Fitting a nanobody to a MurR/RpiR family regulator

The site on this target, a MurR/RpiR family transcriptional regulator from Lactobacillus taiwanensis, is mostly helical and chemically mixed. Aliphatic side chains and a tyrosine lie among acidic and basic groups, so a binder has to cover nonpolar surface without stranding charges away from water. All structures and outcomes here come from computation, and none has been measured.

Target sequence: MENIIDKIYGQLNKMLASDQKIGKTIIEDPVKVMNVTIFHLAKRAEVSDASITRFCRNLSLSDFHELKIMLAQSVGRRESESLKKYLRMICKLH

Starting nanobody (VHH): QVQLVESGGGLVQPGRSLRLSCAASGYDYIIILMAWYRQAPGKQRELVASIISSGNTMYADSVKGRFTISRDNGKNTVYLQMNSLKPEDTAVYYCNVNFTDYWGQGTQVTVSS

Predicted starting complex, target first:
């Protein structure tokens, strides 16, 4: 199974400028992206909320919630206990 | 405090090889991506090559086939093997982690006959 960070990286040089900004923001700190709203991510990446939704769909994800789940799966086990609790919460919502 | 320490630069003749190294320390987040940038006098810093933790790589068109990026995940260290060096490769080379704004001092590479 390809993890979502690998997928983002592999497409990065082919993305439009707004998608590149989102992809780089995610790679910079994926743990932070898992913990913020779509509005916060859009502000941080300097794009619109709609750009985030399109970015997710261009990665074959339904929405930002699914992106968060995929990021959590990619980050691994060395994260804080807070991250582990967040992962359990996301899994229960599915 | 994040530290990026580049090494391995030098003065070489065209057609020769150099191997650069960079060790990253003090970075509290997961290092997903490591990269090499270069900056020639009077020019903007440009991405030369990058590698993510899974081993996938990207290269600038100007260095494809001549440069190879690799990493040692256990040591948070990235390497750049530079073969068939050209005068236009002359620059200060910087490593980077995760596309952040953290930069080290860089290592000078000079290719001159």
């Amino acid at each position: 199974m390809e993890n979502i960070i690998d997928k983002i990286y592999g497409q990065l040089n082919k993305m439009l400028a707004s998608d590149q900004k989102i992809g780089k923001t995610i790679i910079e700190d994926p743990v932070k992206v898992m913990n913020v709203t779509i509005f916060h991510l859009a502000k941080r990446a300097e794009v619109s909320d709609a750009s985030i939704t399109r970015f997710c769909r261009n990665l074959s994800l339904s929405d930002f919630h699914e992106l968060k789940i995929m990021l959590a799966q990619s980050v691994g086990r060395r994260e804080s206990e807070s991250l582990k609790k967040y992962l359990r919460m996301i899994c229960k919502l599915h | 405090q994040v530290q990026l320490v580049e090494s391995g630069g030098g003065l070489v003749q065209p057609g020769r090889s150099l191997r650069l190294s960079c060790a990253a320390s003090g970075y509290d987040y997961i290092i997903i991506l490591m990269a090499w940038y270069r900056q020639a006098p009077g020019k903007q810093r440009e991405l030369v090559a990058s590698i993510i933790s899974s081993g996938n790589t990207m290269y600038a068109d100007s260095v494809k086939g001549r440069f190879t990026i690799s990493r040692d995940n256990g040591k948070n260290t990235v390497y750049l093997q530079m073969n068939s060096l050209k005068p236009e490769d002359t620059a200060v080379y910087y490593c980077n982690v995760n596309f952040t704004d953290y930069w080290g001092q860089g290592t000078q590479v000079t290719v001159s006959s």

Numbering is sequential along each chain, without an antibody numbering scheme. Every mutation is in the binder, mainly in its loops CDR1, CDR2 and CDR3. Each variant is built on and compared with the working design, the best so far.

The first variant puts alanine in place of Ser50 and threonine in place of Ser54, both in CDR2. Ser50 lies against target Tyr9 and hydrogen-bonds to it, while Ser54 hydrogen-bonds to target Asp6. According to the prediction, the variant binds far worse than the working design. No reliable pose emerges. Losing the Ser50 hydroxyl or crowding position 54 could each be responsible, and both serines stay.

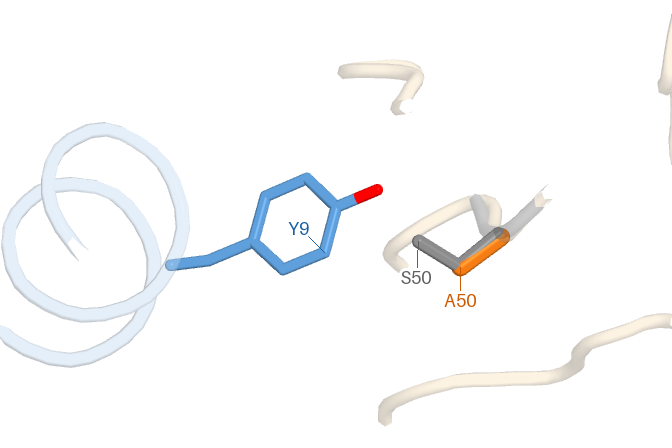
Alanine in place of Ser50, overlaid on the earlier pose near target Tyr9, with the old side chain gray, the new one orange and target residues blue. The close-ups each come from a single predicted structure, whose polar contacts are dashed; the discussion ignores those that don't recur across predictions.

Next comes tryptophan in place of Tyr27, a CDR1 residue that only grazes target Glu28. Binding is expected to stay about level. The larger ring finds no lasting partner, which probably explains the indifference, and tyrosine is retained.

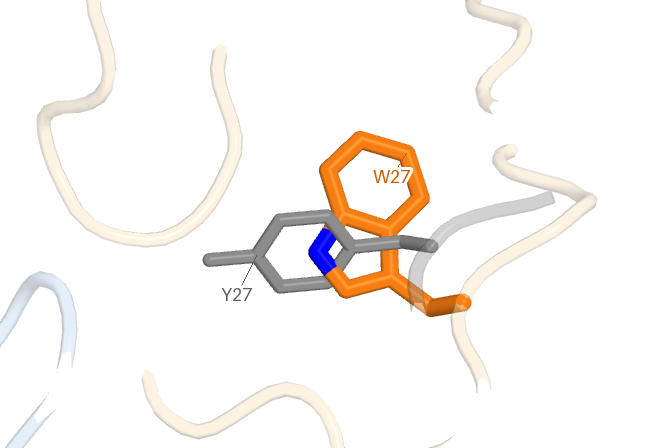
Tryptophan in place of Tyr27, with the old binder overlaid on the new pose and no target residue near enough to draw.

In CDR3, valine goes in place of Phe99, whose ring rests against target Leu12, Lys24 and Ile27. The nanobody becomes a far weaker binder in the model. It has no dependable pose, plausibly because valine is too short to span that patch. Phe99 stays.

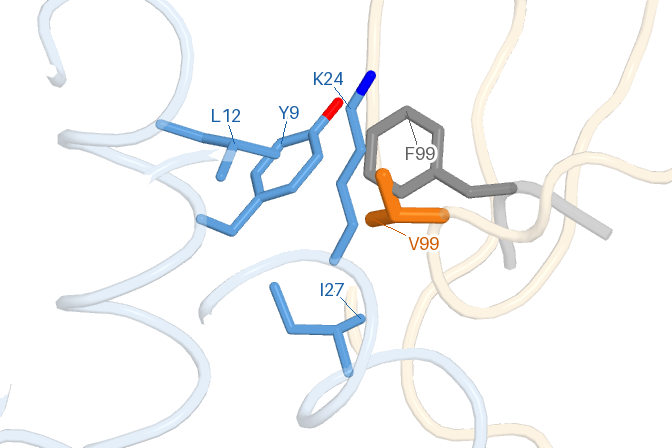
Valine in place of Phe99, with target Tyr9, Leu12, Lys24 and Ile27.

Another variant has leucine in place of both Ile30 in CDR1, which touches target Val75, and Asn56 in CDR2, which touches target Tyr9. Predicted affinity rises. Leu30 keeps the Val75 contact, and Leu56 lies against target Asp6 as well as Tyr9. More nonpolar cover for the tyrosine may help, though the credit cannot be divided. Both leucines enter the working design.

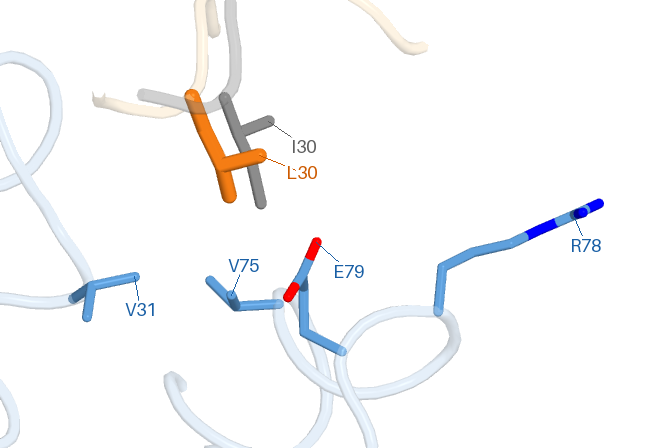
Leucine in place of Ile30, with target Val31, Val75, Arg78 and Glu79.

Arginine now goes in place of Leu30, the partner of target Val75, and of Ser54, the partner of target Asp6. The prediction has this variant binding far worse. Arg54 makes a salt bridge with Asp6, but Arg30 only brushes target Val75 and Arg78, and binder Asn98 loses a hydrogen bond to the backbone of target Glu28. One new ion pair apparently cannot offset the poorer fit, and neither arginine is kept.

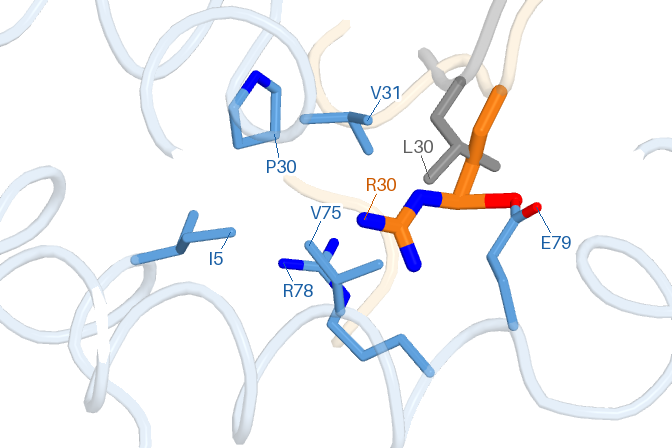
Arginine in place of Leu30, with target Ile5, Pro30, Val31, Val75, Arg78 and Glu79.

Aspartate in place of Leu56 changes a side chain that covers target Asp6 and Tyr9. Binding is expected to decrease. Asp56 still touches Tyr9 and gains a backbone hydrogen bond to it, but leaves Asp6. A carboxylate probably suits neither the nearby acid nor the ring, so leucine remains.

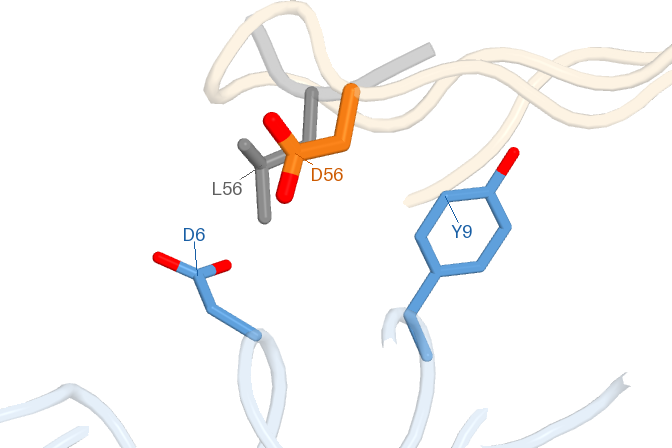
Aspartate in place of Leu56, with target Asp6 and Tyr9.

The next variant has isoleucine in place of both Leu56, on target Asp6 and Tyr9, and Met58, which rests on Tyr9 and bonds to it through the backbone. The result is a far weaker predicted binder. Ile56 keeps both partners, while Ile58 touches Tyr9 without the hydrogen bond. Branching near the backbone may disturb CDR2 at either position, and the pair is dropped.

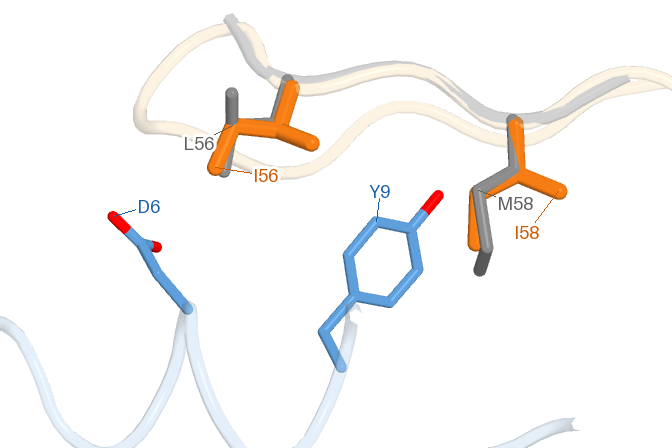
Isoleucine in place of Leu56 and Met58, with the old binder overlaid on the new pose beside target Asp6 and Tyr9.

Also in CDR2, glutamate goes in place of Ser53, which has no regular partner, and glutamine in place of Met58, on target Tyr9. Computed affinity rises. Glu53 forms a salt bridge with target Arg78. Gln58 preserves methionine's contacts and adds hydrogen bonds to the Tyr9 backbone and target Asn13. Either set of polar pairings could explain the gain, and both mutations are carried forward.

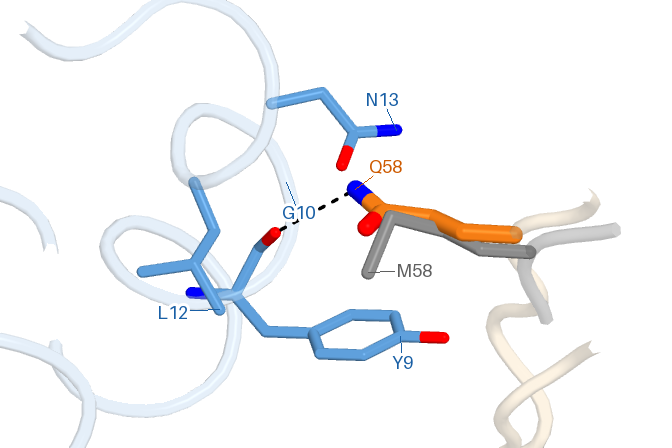
Glutamine in place of Met58, with target Tyr9, Gly10, Leu12 and Asn13.

Tyrosine in place of Leu56, on target Asp6 and Tyr9, is paired with alanine in place of Asn98, a CDR3 residue that touches target Glu28 and hydrogen-bonds to its backbone. According to the prediction, this variant binds far worse. Its pose is uncertain. Alanine lacks the amide that can bond to a backbone, a plausible cost, though the tyrosine may contribute. Neither is adopted.

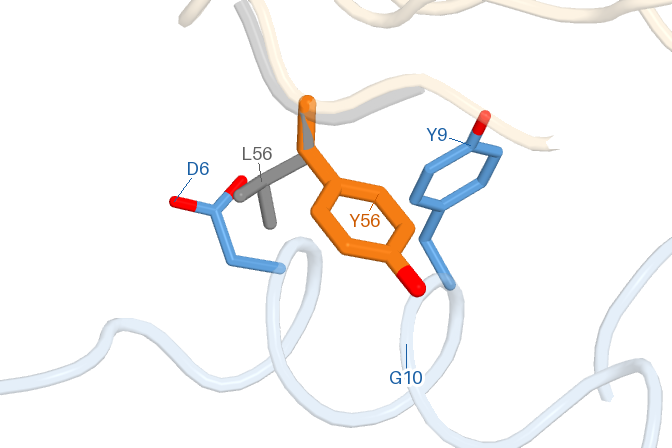
Tyrosine in place of Leu56, overlaid on the earlier pose with target Asp6, Tyr9 and Gly10.

Asparagine in place of Ser54 alters the hydrogen-bond partner of target Asp6. Binding is expected to remain about the same. Asn54 makes that bond too, while binder Ile32, Ile52 and Leu56 shift their contacts around target Ile5 and Asp6. A small amide seems able to do the hydroxyl's job, and serine stays.

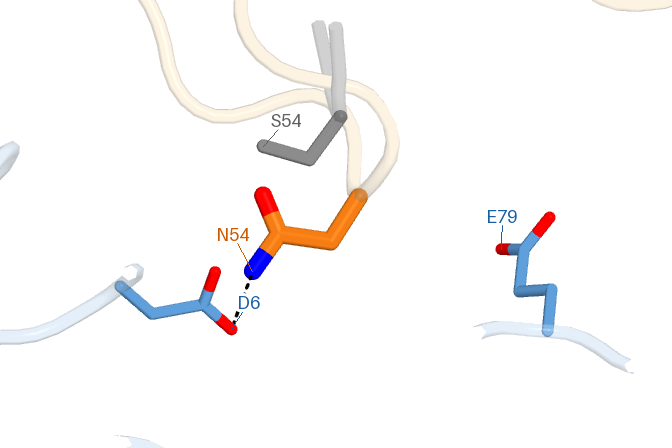
Asparagine in place of Ser54, with target Asp6 and Glu79.

Threonine goes in place of Phe99, the ring on target Leu12, Lys24 and Ile27. The modelled nanobody becomes a far weaker binder. Thr99 just reaches Lys24, and a new contact from binder Leu33 to target Ile27 does not compensate. As with valine, the side chain seems too small, so phenylalanine is retained.

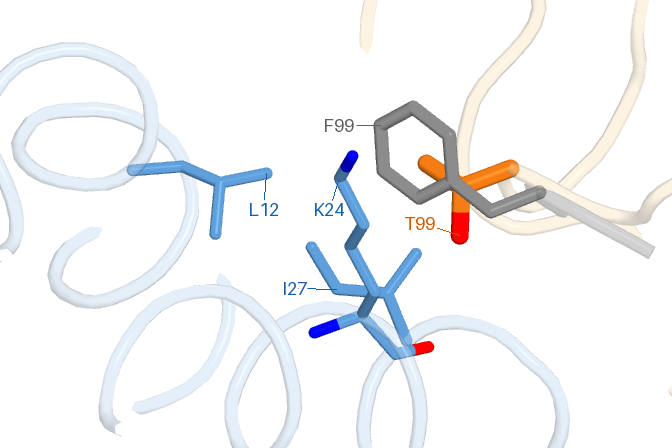
Threonine in place of Phe99, with target Leu12, Lys24 and Ile27.

Another variant puts arginine in place of Ile32, which meets target Ile27 and Pro30, and leucine in place of Ile52, which meets target Ile5 and Tyr9. Predicted affinity falls sharply. Arg32 touches target Ile5 and Pro30 and forms a salt bridge with target Glu79, while Leu52 lies on Asp6 and Tyr9. However, binder Ser54 loses its bond to target Asp6 and Asn98 lets go of target Glu28, suggesting a wider disturbance. Both isoleucines stay.

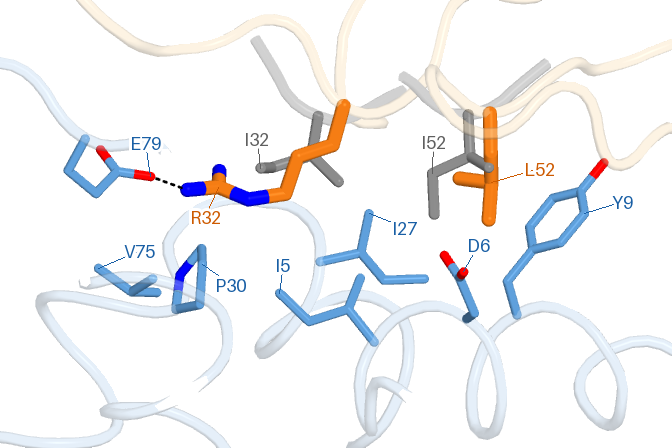
Arginine in place of Ile32 and leucine in place of Ile52, with target Ile5, Asp6, Tyr9, Ile27, Pro30, Val75 and Glu79.

In CDR1, isoleucine goes in place of Leu30, on target Val75, and arginine in place of Leu33, on target Tyr9. The variant is predicted to bind worse. Ile30 only skims target Val31, Val75 and Arg78, Arg33 still touches Tyr9, and binder Ile52 shifts from target Ile5 to Asp6. Looser packing or an unpaired charge could be the cost, and the leucines remain.

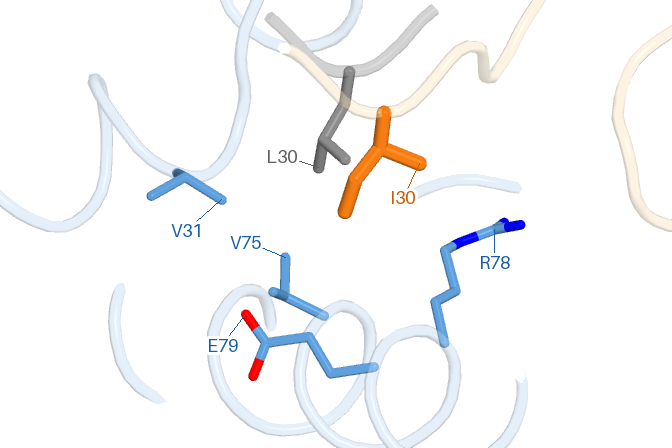
Isoleucine in place of Leu30, with target Val31, Val75, Arg78 and Glu79.

Arginine in place of Tyr29 changes a CDR1 residue that has no stable contact in the working design. Binding is expected to increase. Arg29 forms salt bridges with target Glu28 and Asp29, and the two acids seem to outweigh the like charge of nearby target Arg44. It joins the working design.

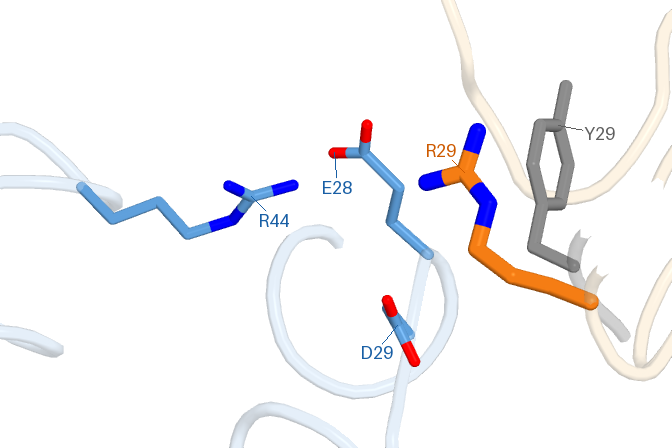
Arginine in place of Tyr29, with target Glu28, Asp29 and Arg44.

Arginine in place of Ser50, which hydrogen-bonds to target Tyr9, comes with glycine in place of Leu56, on target Asp6 and Tyr9. The nanobody becomes a far weaker predicted binder. Arg50 touches Tyr9 and bonds to target Asn13, but serine's hydrogen bonds are gone, Gly56 hardly reaches the ring, and binder Gln58 loses hold of it. The fit around Tyr9 appears to unravel, and both mutations are discarded.

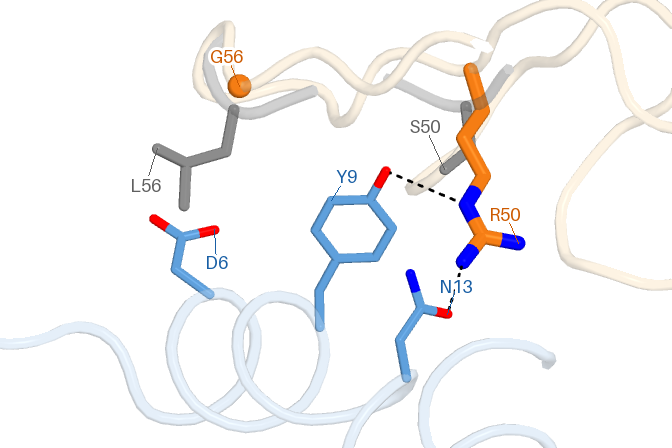
Arginine in place of Ser50 and glycine in place of Leu56, with target Asp6, Tyr9 and Asn13.

Next is leucine in place of Ile51, which grazes target Tyr9, with phenylalanine in place of Leu56, on target Asp6 and Tyr9. Computed affinity falls. Both new residues keep the old contacts, so these do not explain the loss. The working design is unchanged.

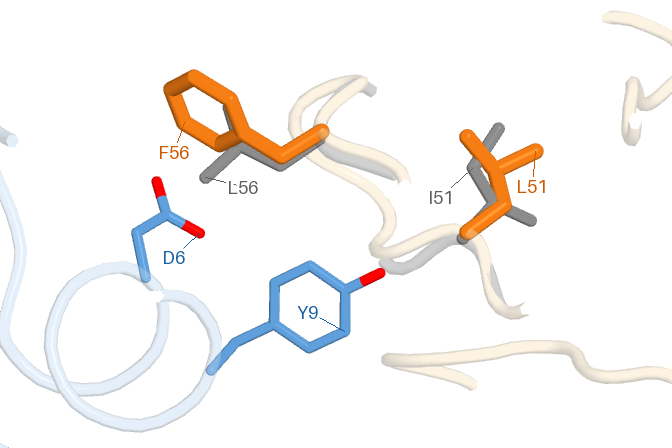
Leucine in place of Ile51 and phenylalanine in place of Leu56, with target Asp6 and Tyr9.

Phenylalanine in place of Leu56, on target Asp6 and Tyr9, is then tried alone. According to the prediction, it binds much like the working design. The ring covers the same two residues. This points to Leu51, alone or in combination, as the cause of the previous loss, perhaps through loop shape. Leu56 stays.

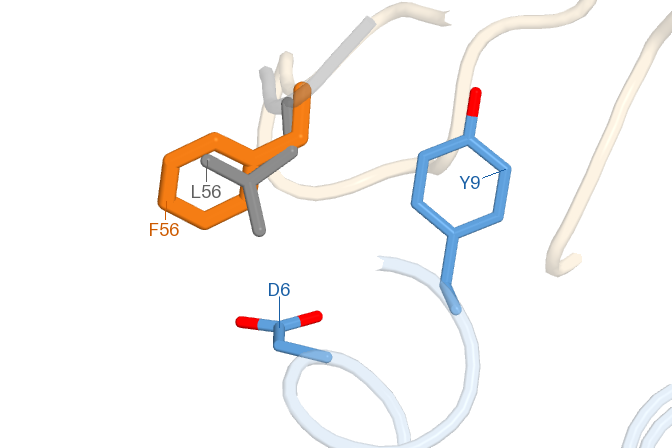
Phenylalanine in place of Leu56, with target Asp6 and Tyr9.

Asparagine goes in place of both Tyr27, now hydrogen-bonded to the backbone of target Glu28, and Arg29, paired with target Glu28 and Asp29. Binding is expected to decrease. Neither asparagine holds a contact, probably because these short, neutral side chains lack the reach and charge. The pair is set aside.

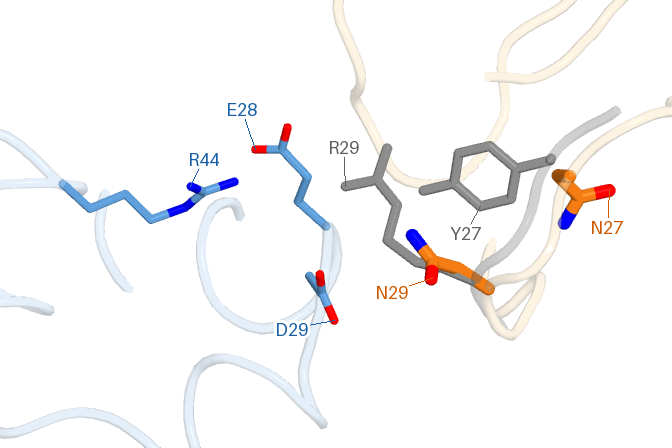
Asparagine in place of Tyr27 and Arg29, with target Glu28, Asp29 and Arg44.

Arginine in place of Ser54, bonded to target Asp6, is combined with isoleucine in place of Asn98, which touches target Ile27 and Glu28 and bonds to the Glu28 backbone. The model gives a far weaker binder. No trustworthy pose results. Bulk at position 54 or the missing amide at 98 could be responsible, and neither mutation is kept.

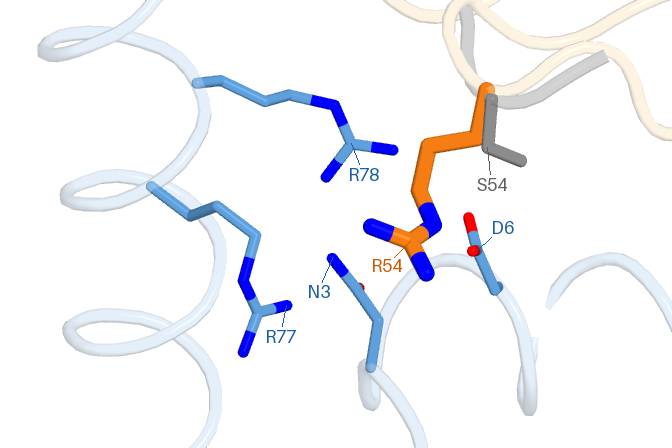
Arginine in place of Ser54, overlaid on the earlier pose with target Asn3, Asp6, Arg77 and Arg78.

The best design overall carries Arg29, Leu30, Glu53, Leu56 and Gln58. It is predicted to bind far better than the starting nanobody, and its interface is modelled with confidence.

Final sequence: QVQLVESGGGLVQPGRSLRLSCAASGYDRLIILMAWYRQAPGKQRELVASIIESGLTQYADSVKGRFTISRDNGKNTVYLQMNSLKPEDTAVYYCNVNFTDYWGQGTQVTVSS

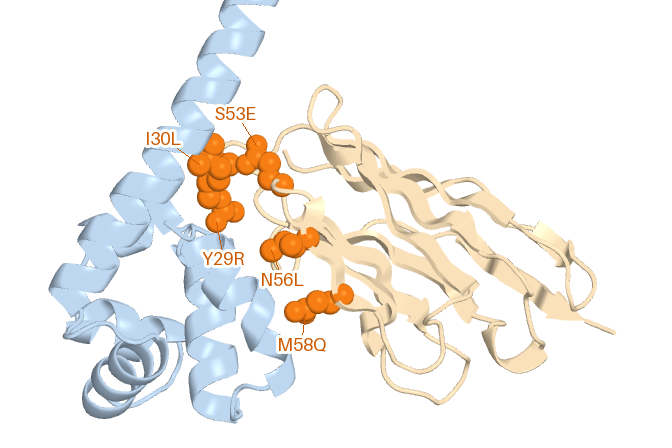
The final complex, with the target pale blue, the binder pale orange and side chains that differ from the start as orange spheres.

The predictions favor a binder that surrounds target Tyr9, using serine at 50, leucine at 33, isoleucine at 52, leucine or phenylalanine at 56, and glutamine at 58, which also reaches target Asn13. They favor phenylalanine at 99 against target Leu12, Lys24 and Ile27, with nonpolar Leu30 on target Val75 and Ile32 on target Ile5, Ile27 and Pro30. Among polar pairings they favor serine or asparagine at 54 for target Asp6, Asn98 for the target's Glu28 backbone, arginine at 29 for target Glu28 and Asp29, and glutamate at 53 for target Arg78.

They disfavor small side chains at binder position 99, aspartate at 56 and probably leucine at 51. Variants that replace Ser50 or Asn98, or put arginine at 30, 32, 33 or 54, also fare poorly, though each includes a second mutation. Added charge looks most useful where an idle position can reach an opposite charge without upsetting the existing fit.